# A minibinder against a Mycobacteroides abscessus integrase

We began with a small helical binder, modelled with both helices against a patch of helix and loops on its target, a tyrosine-type recombinase/integrase from Mycobacteroides abscessus.

Target: MTDEELGRILRVRMWKRTRAMALLATLQGLRVHEIAKVKGEHFDLIARTMIVRGKGNVTKVLPLHPLVVEIAYQMPRKGHWFPSKNGGHVRRESVSHTLGQVFTRAGVQGAGHRLRHWYCTALLEAGVDLRTTQELARHASIQSTQIYTQVKNERRAEGIERLQLPIGRAPIPSLILTDGDAA

Starting design: DEIERVFKQTLTFLKYSASFFGKAAKIFAKAGGKKMSKDQLESFLYYMSLGKKAFKDFKEKFEELKKLL

Predicted starting complex, target first:
Amino acid sequence: MTDEELGRILRVRMWKRTRAMALLATLQGLRVHEIAKVKGEHFDLIARTMIVRGKGNVTKVLPLHPLVVEIAYQMPRKGHWFPSKNGGHVRRESVSHTLGQVFTRAGVQGAGHRLRHWYCTALLEAGVDLRTTQELARHASIQSTQIYTQVKNERRAEGIERLQLPIGRAPIPSLILTDGDAA
Amino acid sequence: DEIERVFKQTLTFLKYSASFFGKAAKIFAKAGGKKMSKDQLESFLYYMSLGKKAFKDFKEKFEELKKLL
């Protein structure tokens, strides 16, 4: 997803809870099933972190974007951010549908997973290394890794070209051993 | 050590409150004494509300600090 497309999406007028869903995907990299389960207790505003429950009850701690801190002050300190009328939290399908409606209103093709894709790409473009980006995004998808690898490879080539050996001004050819020197 | 940690936490909430109220003040100043637009008013009230909530956190943490002193 391009920055122009994201800008169109984020300028859509939307309910407070809808904006919270969109920004959790865009700025924290949450999946729709993770968004649906968000509670006020998951946030530590002192440490500027949130917890996310992943697959297999694995808990991850993510640093908070400043705009997500703002949302956390706006949303409940205790209990579900996205309560269901029937109790508990909304279903993941409801989050997916809500974000899809925002895409439609913005005139942008696709669904809410494109917000998370932008998050991962934006981290890489901001200079966050690939391993850290994968940890923040909690990736297991080979396809997502391949996309990030393509962006990263262009930067790798530029980085390699900038390496300088700490050998002063000695020319590399003069440092190469001849057959008479090697065993 | 615990006193310093709780004091830094107290300051963290005060900084949040000041930042939010500062954003509200900028919106108010941008209106220049004129009636705020609907969007300006909504943003102003949003940041005023966040500033108040963060200030409540500051006061609660300051009470915790006082018990340690």

On the binder's first helix, Gln9 and Phe13 rested against the target's Ile46, while Tyr16 and Phe20 reached the target's Tyr73. From the second, Tyr46 and Tyr47 hydrogen-bonded to the target's Glu70, and Asp57 paired with its Arg77.

Nobody measured binding; every structure and effect here was computed. We'll compare each variant with the baseline, the best design up to that point. Substitutions always refer to the binder.

## Gln9Glu/Phe20Trp

With Gln9Glu/Phe20Trp, the binder was predicted to hold the target more firmly. Glu9 stayed against the target's Ile46. The larger Trp20 kept the target's Glu70 and Tyr73 and added Val69, perhaps burying more nonpolar surface. The binder's Thr12 also reached Ile46, although Leu50 lost touch with Tyr73 and Lys53 lost its hydrogen bond to that residue's backbone. Either substitution could have helped, and both entered the baseline.

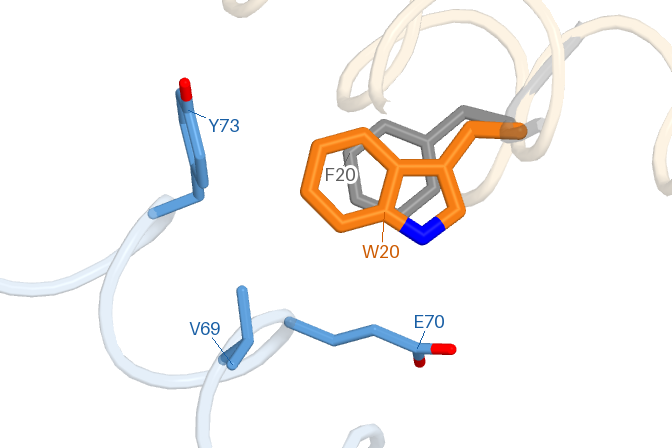
Phe20Trp beside the target's Val69, Glu70 and Tyr73, with the old side chain gray, the new one orange and target residues blue. The close-ups each come from a single predicted structure, whose polar contacts are dashed; the text follows the consensus of the predictions, so the two can differ.

## Asp39Lys/Ser49Asn

In silico, Asp39Lys/Ser49Asn left affinity about unchanged. Neither second-helix position touched the target consistently, before or after, which may explain why even a charge reversal passed unnoticed. We kept the baseline.

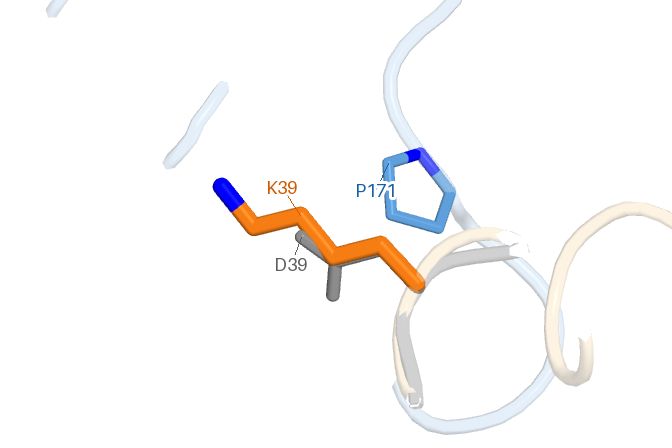
Asp39Lys with the target's Pro171.

## Tyr16Thr/Tyr46Phe

For Tyr16Thr/Tyr46Phe, the predicted binding outlook was strongly negative. The binder's Tyr16 had nestled among the target's Leu45, Arg48, Val69 and Tyr73, hydrogen-bonding to Leu45's backbone. Threonine is probably too short for that job, and phenylalanine lacks the hydroxyl that Tyr46 had offered the target's Glu70 and Gln74. No reliable complex emerged, and we dropped the pair.

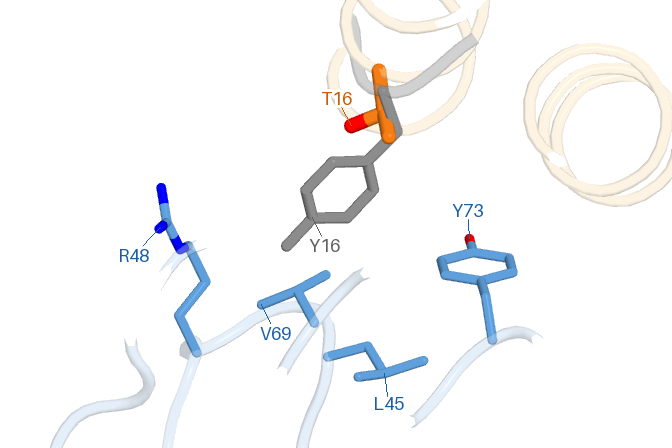
Tyr16Thr overlaid on the earlier pose, with the target's Leu45, Arg48, Val69 and Tyr73.

## Thr12Val/Lys59Glu

With Thr12Val/Lys59Glu, the modelled grip was firmer. Val12 touched the target's Ile46 as threonine had, and trading a hydroxyl for a methyl plausibly suited that greasy neighbor. Position 59 made no lasting contact either way, though its charge could have mattered. Both were carried forward.

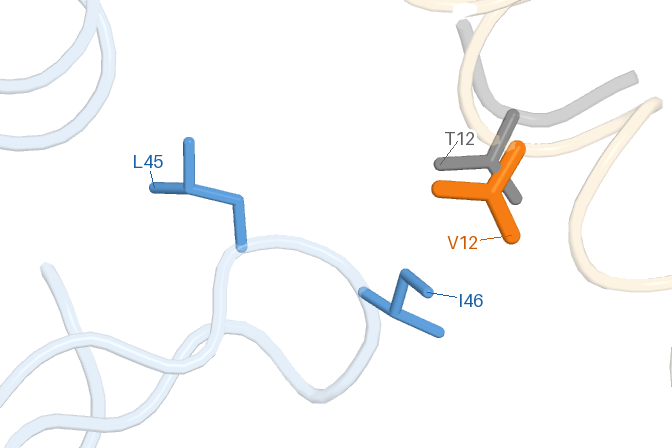
Thr12Val beside the target's Leu45 and Ile46.

## Glu9Asp/Tyr46Arg

Glu9Asp/Tyr46Arg lowered the computed affinity. Asp9 still met the target's Ile46. Arg46 kept the target's Gln74 and formed a salt bridge with Glu70, to which the binder's Tyr47 regained a hydrogen bond. Those gains perhaps failed to repay the lost aromatic ring, or the shorter Asp9 carried a cost. The baseline stood.

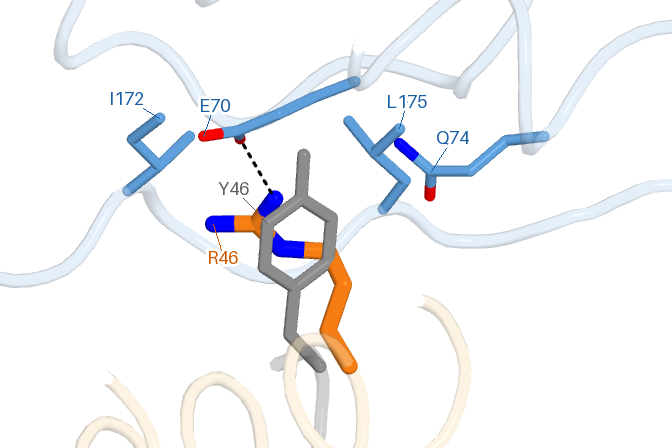
Tyr46Arg with the target's Glu70, Gln74, Ile172 and Leu175.

## Trp20Phe/Leu45Lys

The predicted outlook for Trp20Phe/Leu45Lys was roughly neutral. Phe20 gave up the target's Val69 but kept Glu70 and Tyr73, while the binder's position 45 stayed out of regular contact. So either ring seemed serviceable, which cautions us against crediting tryptophan for the earlier gain. The baseline retained Trp20 and Leu45.

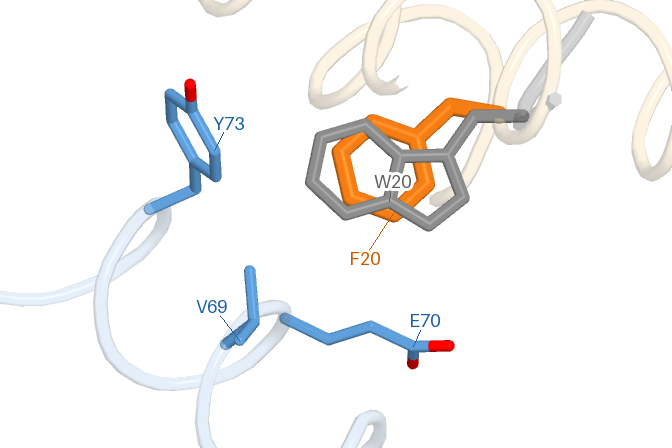
Trp20Phe beside the target's Val69, Glu70 and Tyr73.

## Glu42Pro/Tyr47Phe/Lys53Glu

With Glu42Pro/Tyr47Phe/Lys53Glu, the binder was expected to hold far less firmly, and it could not be placed with confidence. Glu42 had only grazed the target's Ser174, but proline can disrupt a helix. Tyr47 had leaned on the target's Glu70 and Lys53 on its Tyr73, so the missing hydroxyl and reversed charge were also suspects. None was kept.

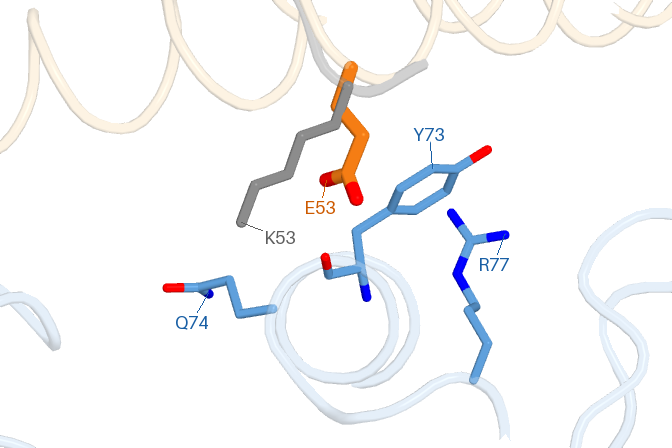
Lys53Glu overlaid on the earlier pose, with the target's Tyr73, Gln74 and Arg77.

## Lys53Leu/Ala54Val

In silico, Lys53Leu/Ala54Val sharply reduced affinity. Both positions had lain against the target's Tyr73. Now the binder sat differently, with both new side chains at the target's Glu41 and Leu53 also at its Lys78. Branched side chains may have fitted poorly around Tyr73. We stayed with the baseline.

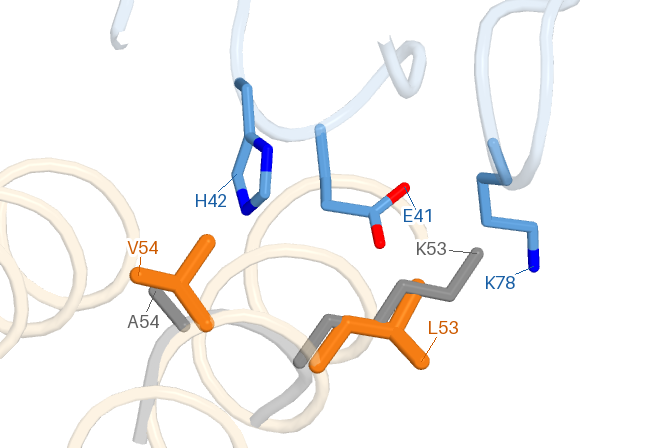
Lys53Leu/Ala54Val in the new pose with the old binder overlaid, near the target's Glu41, His42 and Lys78.

## Val12Ala/Tyr16Leu

For Val12Ala/Tyr16Leu, the computed outlook was strongly negative, with no dependable placement. Alanine offered less surface to the target's Ile46, and leucine could supply neither Tyr16's ring nor its hydrogen bond to the target's Leu45 backbone. That echoed the threonine variant, though neither changed Tyr16 alone. We discarded both.

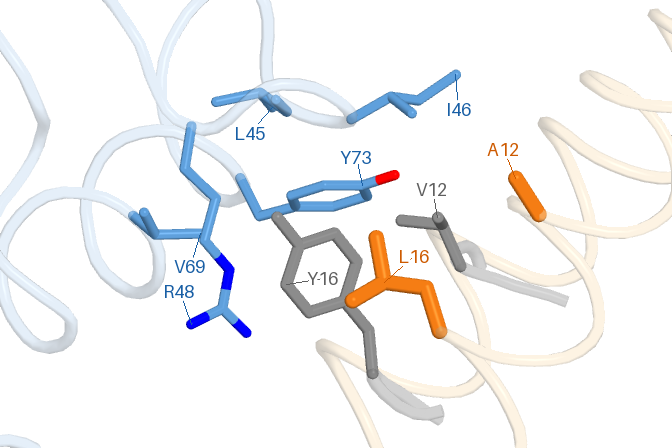
Val12Ala/Tyr16Leu with the target's Leu45, Ile46, Arg48, Val69 and Tyr73.

## Lys15Asn/Ala18Ser/Ser49Asp

With Lys15Asn/Ala18Ser/Ser49Asp, the predicted hold tightened. None of these positions engaged the target steadily, before or after, so contacts didn't explain the gain. The binder's more negative charge might have contributed. All three joined the baseline.

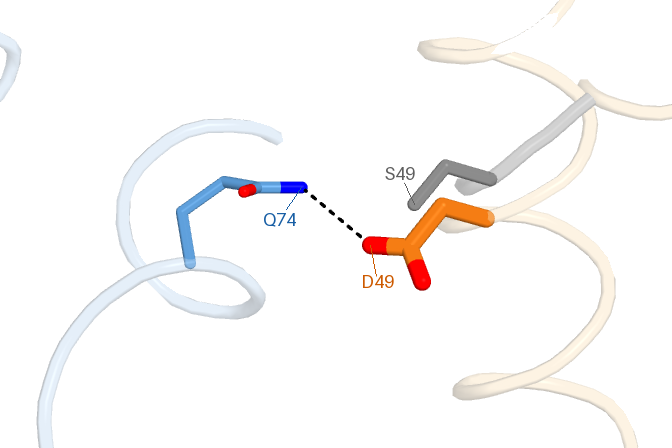
Ser49Asp with the target's Gln74.

## Phe13Met/Tyr47Phe

Phe13Met/Tyr47Phe greatly lowered the modelled affinity and left the binder's position uncertain. Flexible methionine replaced a ring that had covered the target's Ile46, and Phe47 could not reproduce tyrosine's hydrogen bond to the target's Glu70. Either loss might have sufficed. The baseline remained.

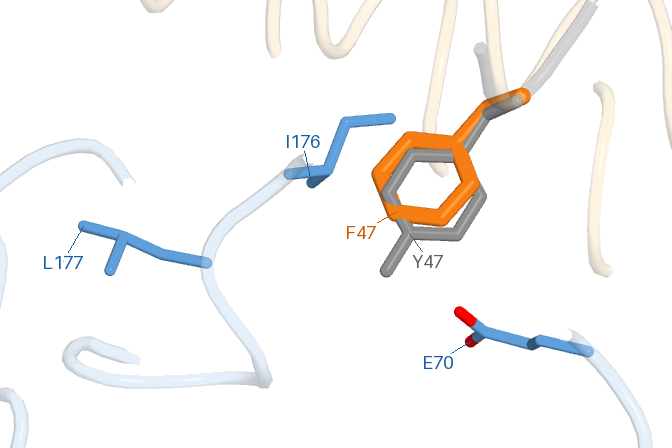
Tyr47Phe overlaid on the earlier pose, with the target's Glu70, Ile176 and Leu177.

## Lys23Asn/Tyr46Met/Leu50Met

The predicted outlook for Lys23Asn/Tyr46Met/Leu50Met was much poorer. All three positions had faced the target's Glu70: Lys23 brushed it, Leu50 pressed against it, and Tyr46 hydrogen-bonded to it while also touching Gln74. Removing a positive charge and a hydroxyl plausibly left that acid poorly partnered. No trustworthy arrangement appeared, and we kept none.

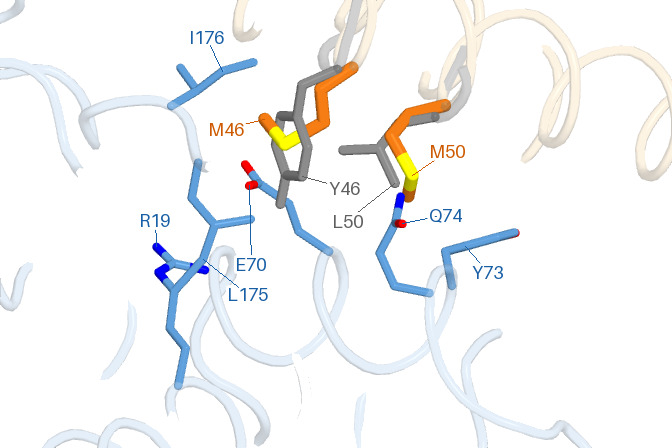
Tyr46Met/Leu50Met overlaid on the earlier pose, with target residues including Glu70, Tyr73 and Gln74.

## Phe13Tyr/Leu50Tyr

With Phe13Tyr/Leu50Tyr, the binder was predicted to hold much more weakly, and its docking was unresolved. Tyr13 put a polar hydroxyl on the ring that had met the target's Ile46, while Tyr50 may have been too bulky for leucine's place beside the target's Glu70. We set both aside.

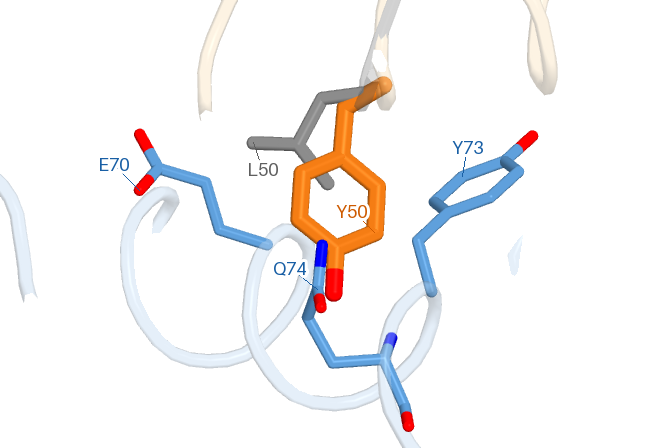
Leu50Tyr overlaid on the earlier pose, with the target's Glu70, Tyr73 and Gln74.

## Glu42Met/Asp57Gln

In silico, Glu42Met/Asp57Gln cut affinity steeply and gave no credible complex. Glu42 had merely skimmed the target's Ser174, whereas Asp57 had hydrogen-bonded to its Tyr73 and formed a salt bridge with Arg77. Neutral glutamine cannot make that bridge, a likely cause, although both far weaker variants that replaced Glu42 leave it under suspicion too. The baseline stood.

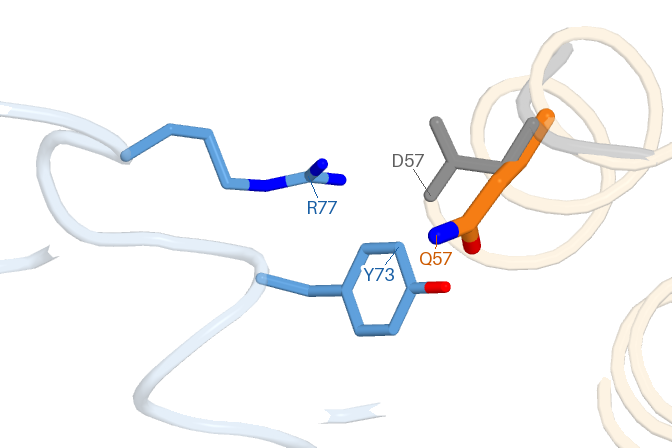
Asp57Gln overlaid on the earlier pose, with the target's Tyr73 and Arg77.

## Glu9Gln/Lys26Pro/Tyr46Phe

For Glu9Gln/Lys26Pro/Tyr46Phe, the modelled outlook was negative. Gln9 still touched the target's Ile46, and Phe46 stayed against Glu70 and Gln74 but lost the hydrogen bond to Glu70. Position 26 had no consistent target contact, though proline may have strained the first helix. Elsewhere, the binder's Glu42 gained a salt bridge to the target's Arg13, and Tyr16 lost a hydrogen bond to the target's Arg48. We kept none of these.

Notice that Phe46 allowed a complex here, hinting that Tyr16Thr did much of the earlier damage.

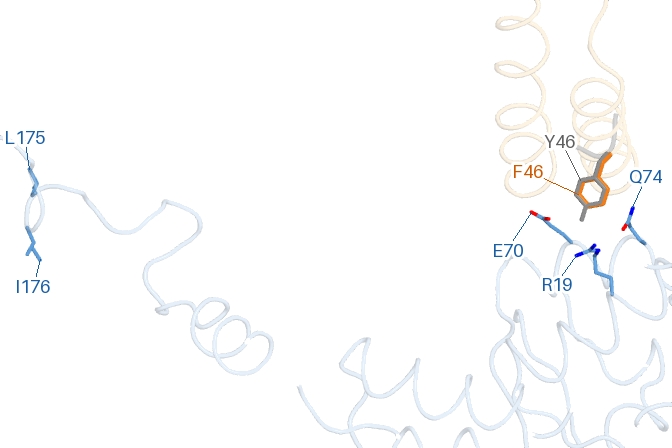
Tyr46Phe with target residues including Glu70 and Gln74.

## Asp49Trp/Ala54Phe

With Asp49Trp/Ala54Phe, the expected hold was far weaker, and no convincing fit was found. Asp49 had no regular target partner, but Ala54 had sat against the target's Tyr73. Phenylalanine, like valine before it, may have crowded that ring. Neither substitution was retained.

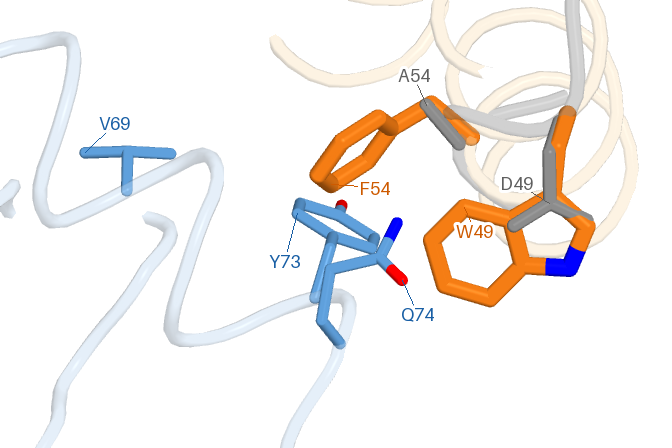
Asp49Trp/Ala54Phe overlaid on the earlier pose, with the target's Val69, Tyr73 and Gln74.

## The resulting design

The best design carried Gln9Glu/Thr12Val/Lys15Asn/Ala18Ser/Phe20Trp/Ser49Asp/Lys59Glu. It was predicted to bind far better than the start, with a confidently modelled interface.

Final design: DEIERVFKETLVFLNYSSSWFGKAAKIFAKAGGKKMSKDQLESFLYYMDLGKKAFKDFEEKFEELKKLL

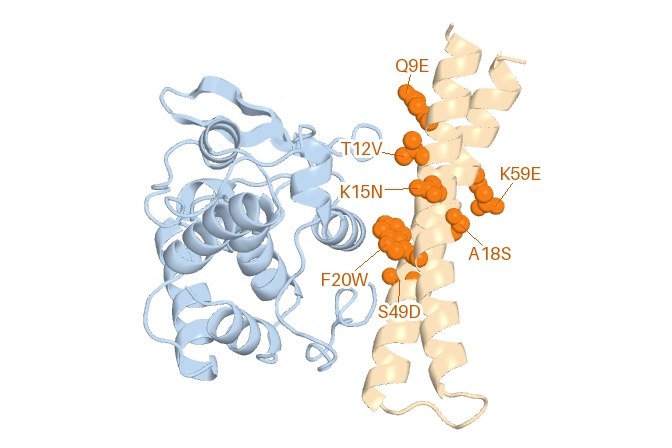
The whole final complex, with the target pale blue, the binder pale orange and side chains that differ from the start as orange spheres.

So what did this target want? Substitutions always came in groups, so each preference is an inference. On the binder's first helix, the predictions favored Phe13 against the target's Ile46, with Glu9 and Val12 nearby; Tyr16 to fill the space between the target's Leu45 and Tyr73 and hydrogen-bond to the loop; and either tryptophan or phenylalanine at position 20.

On the second helix, they favored Tyr46 and Tyr47 donating hydrogen bonds to the target's Glu70, with a moderately sized Leu50 alongside. Around the target's Tyr73, they favored the long, flexible Lys53, a small Ala54 and an acidic Asp57 that also reached the target's Arg77.

The predictions argued against stripping rings or hydroxyls from the interface tyrosines, enlarging positions 50 or 54, neutralizing Asp57 and putting proline in the helices.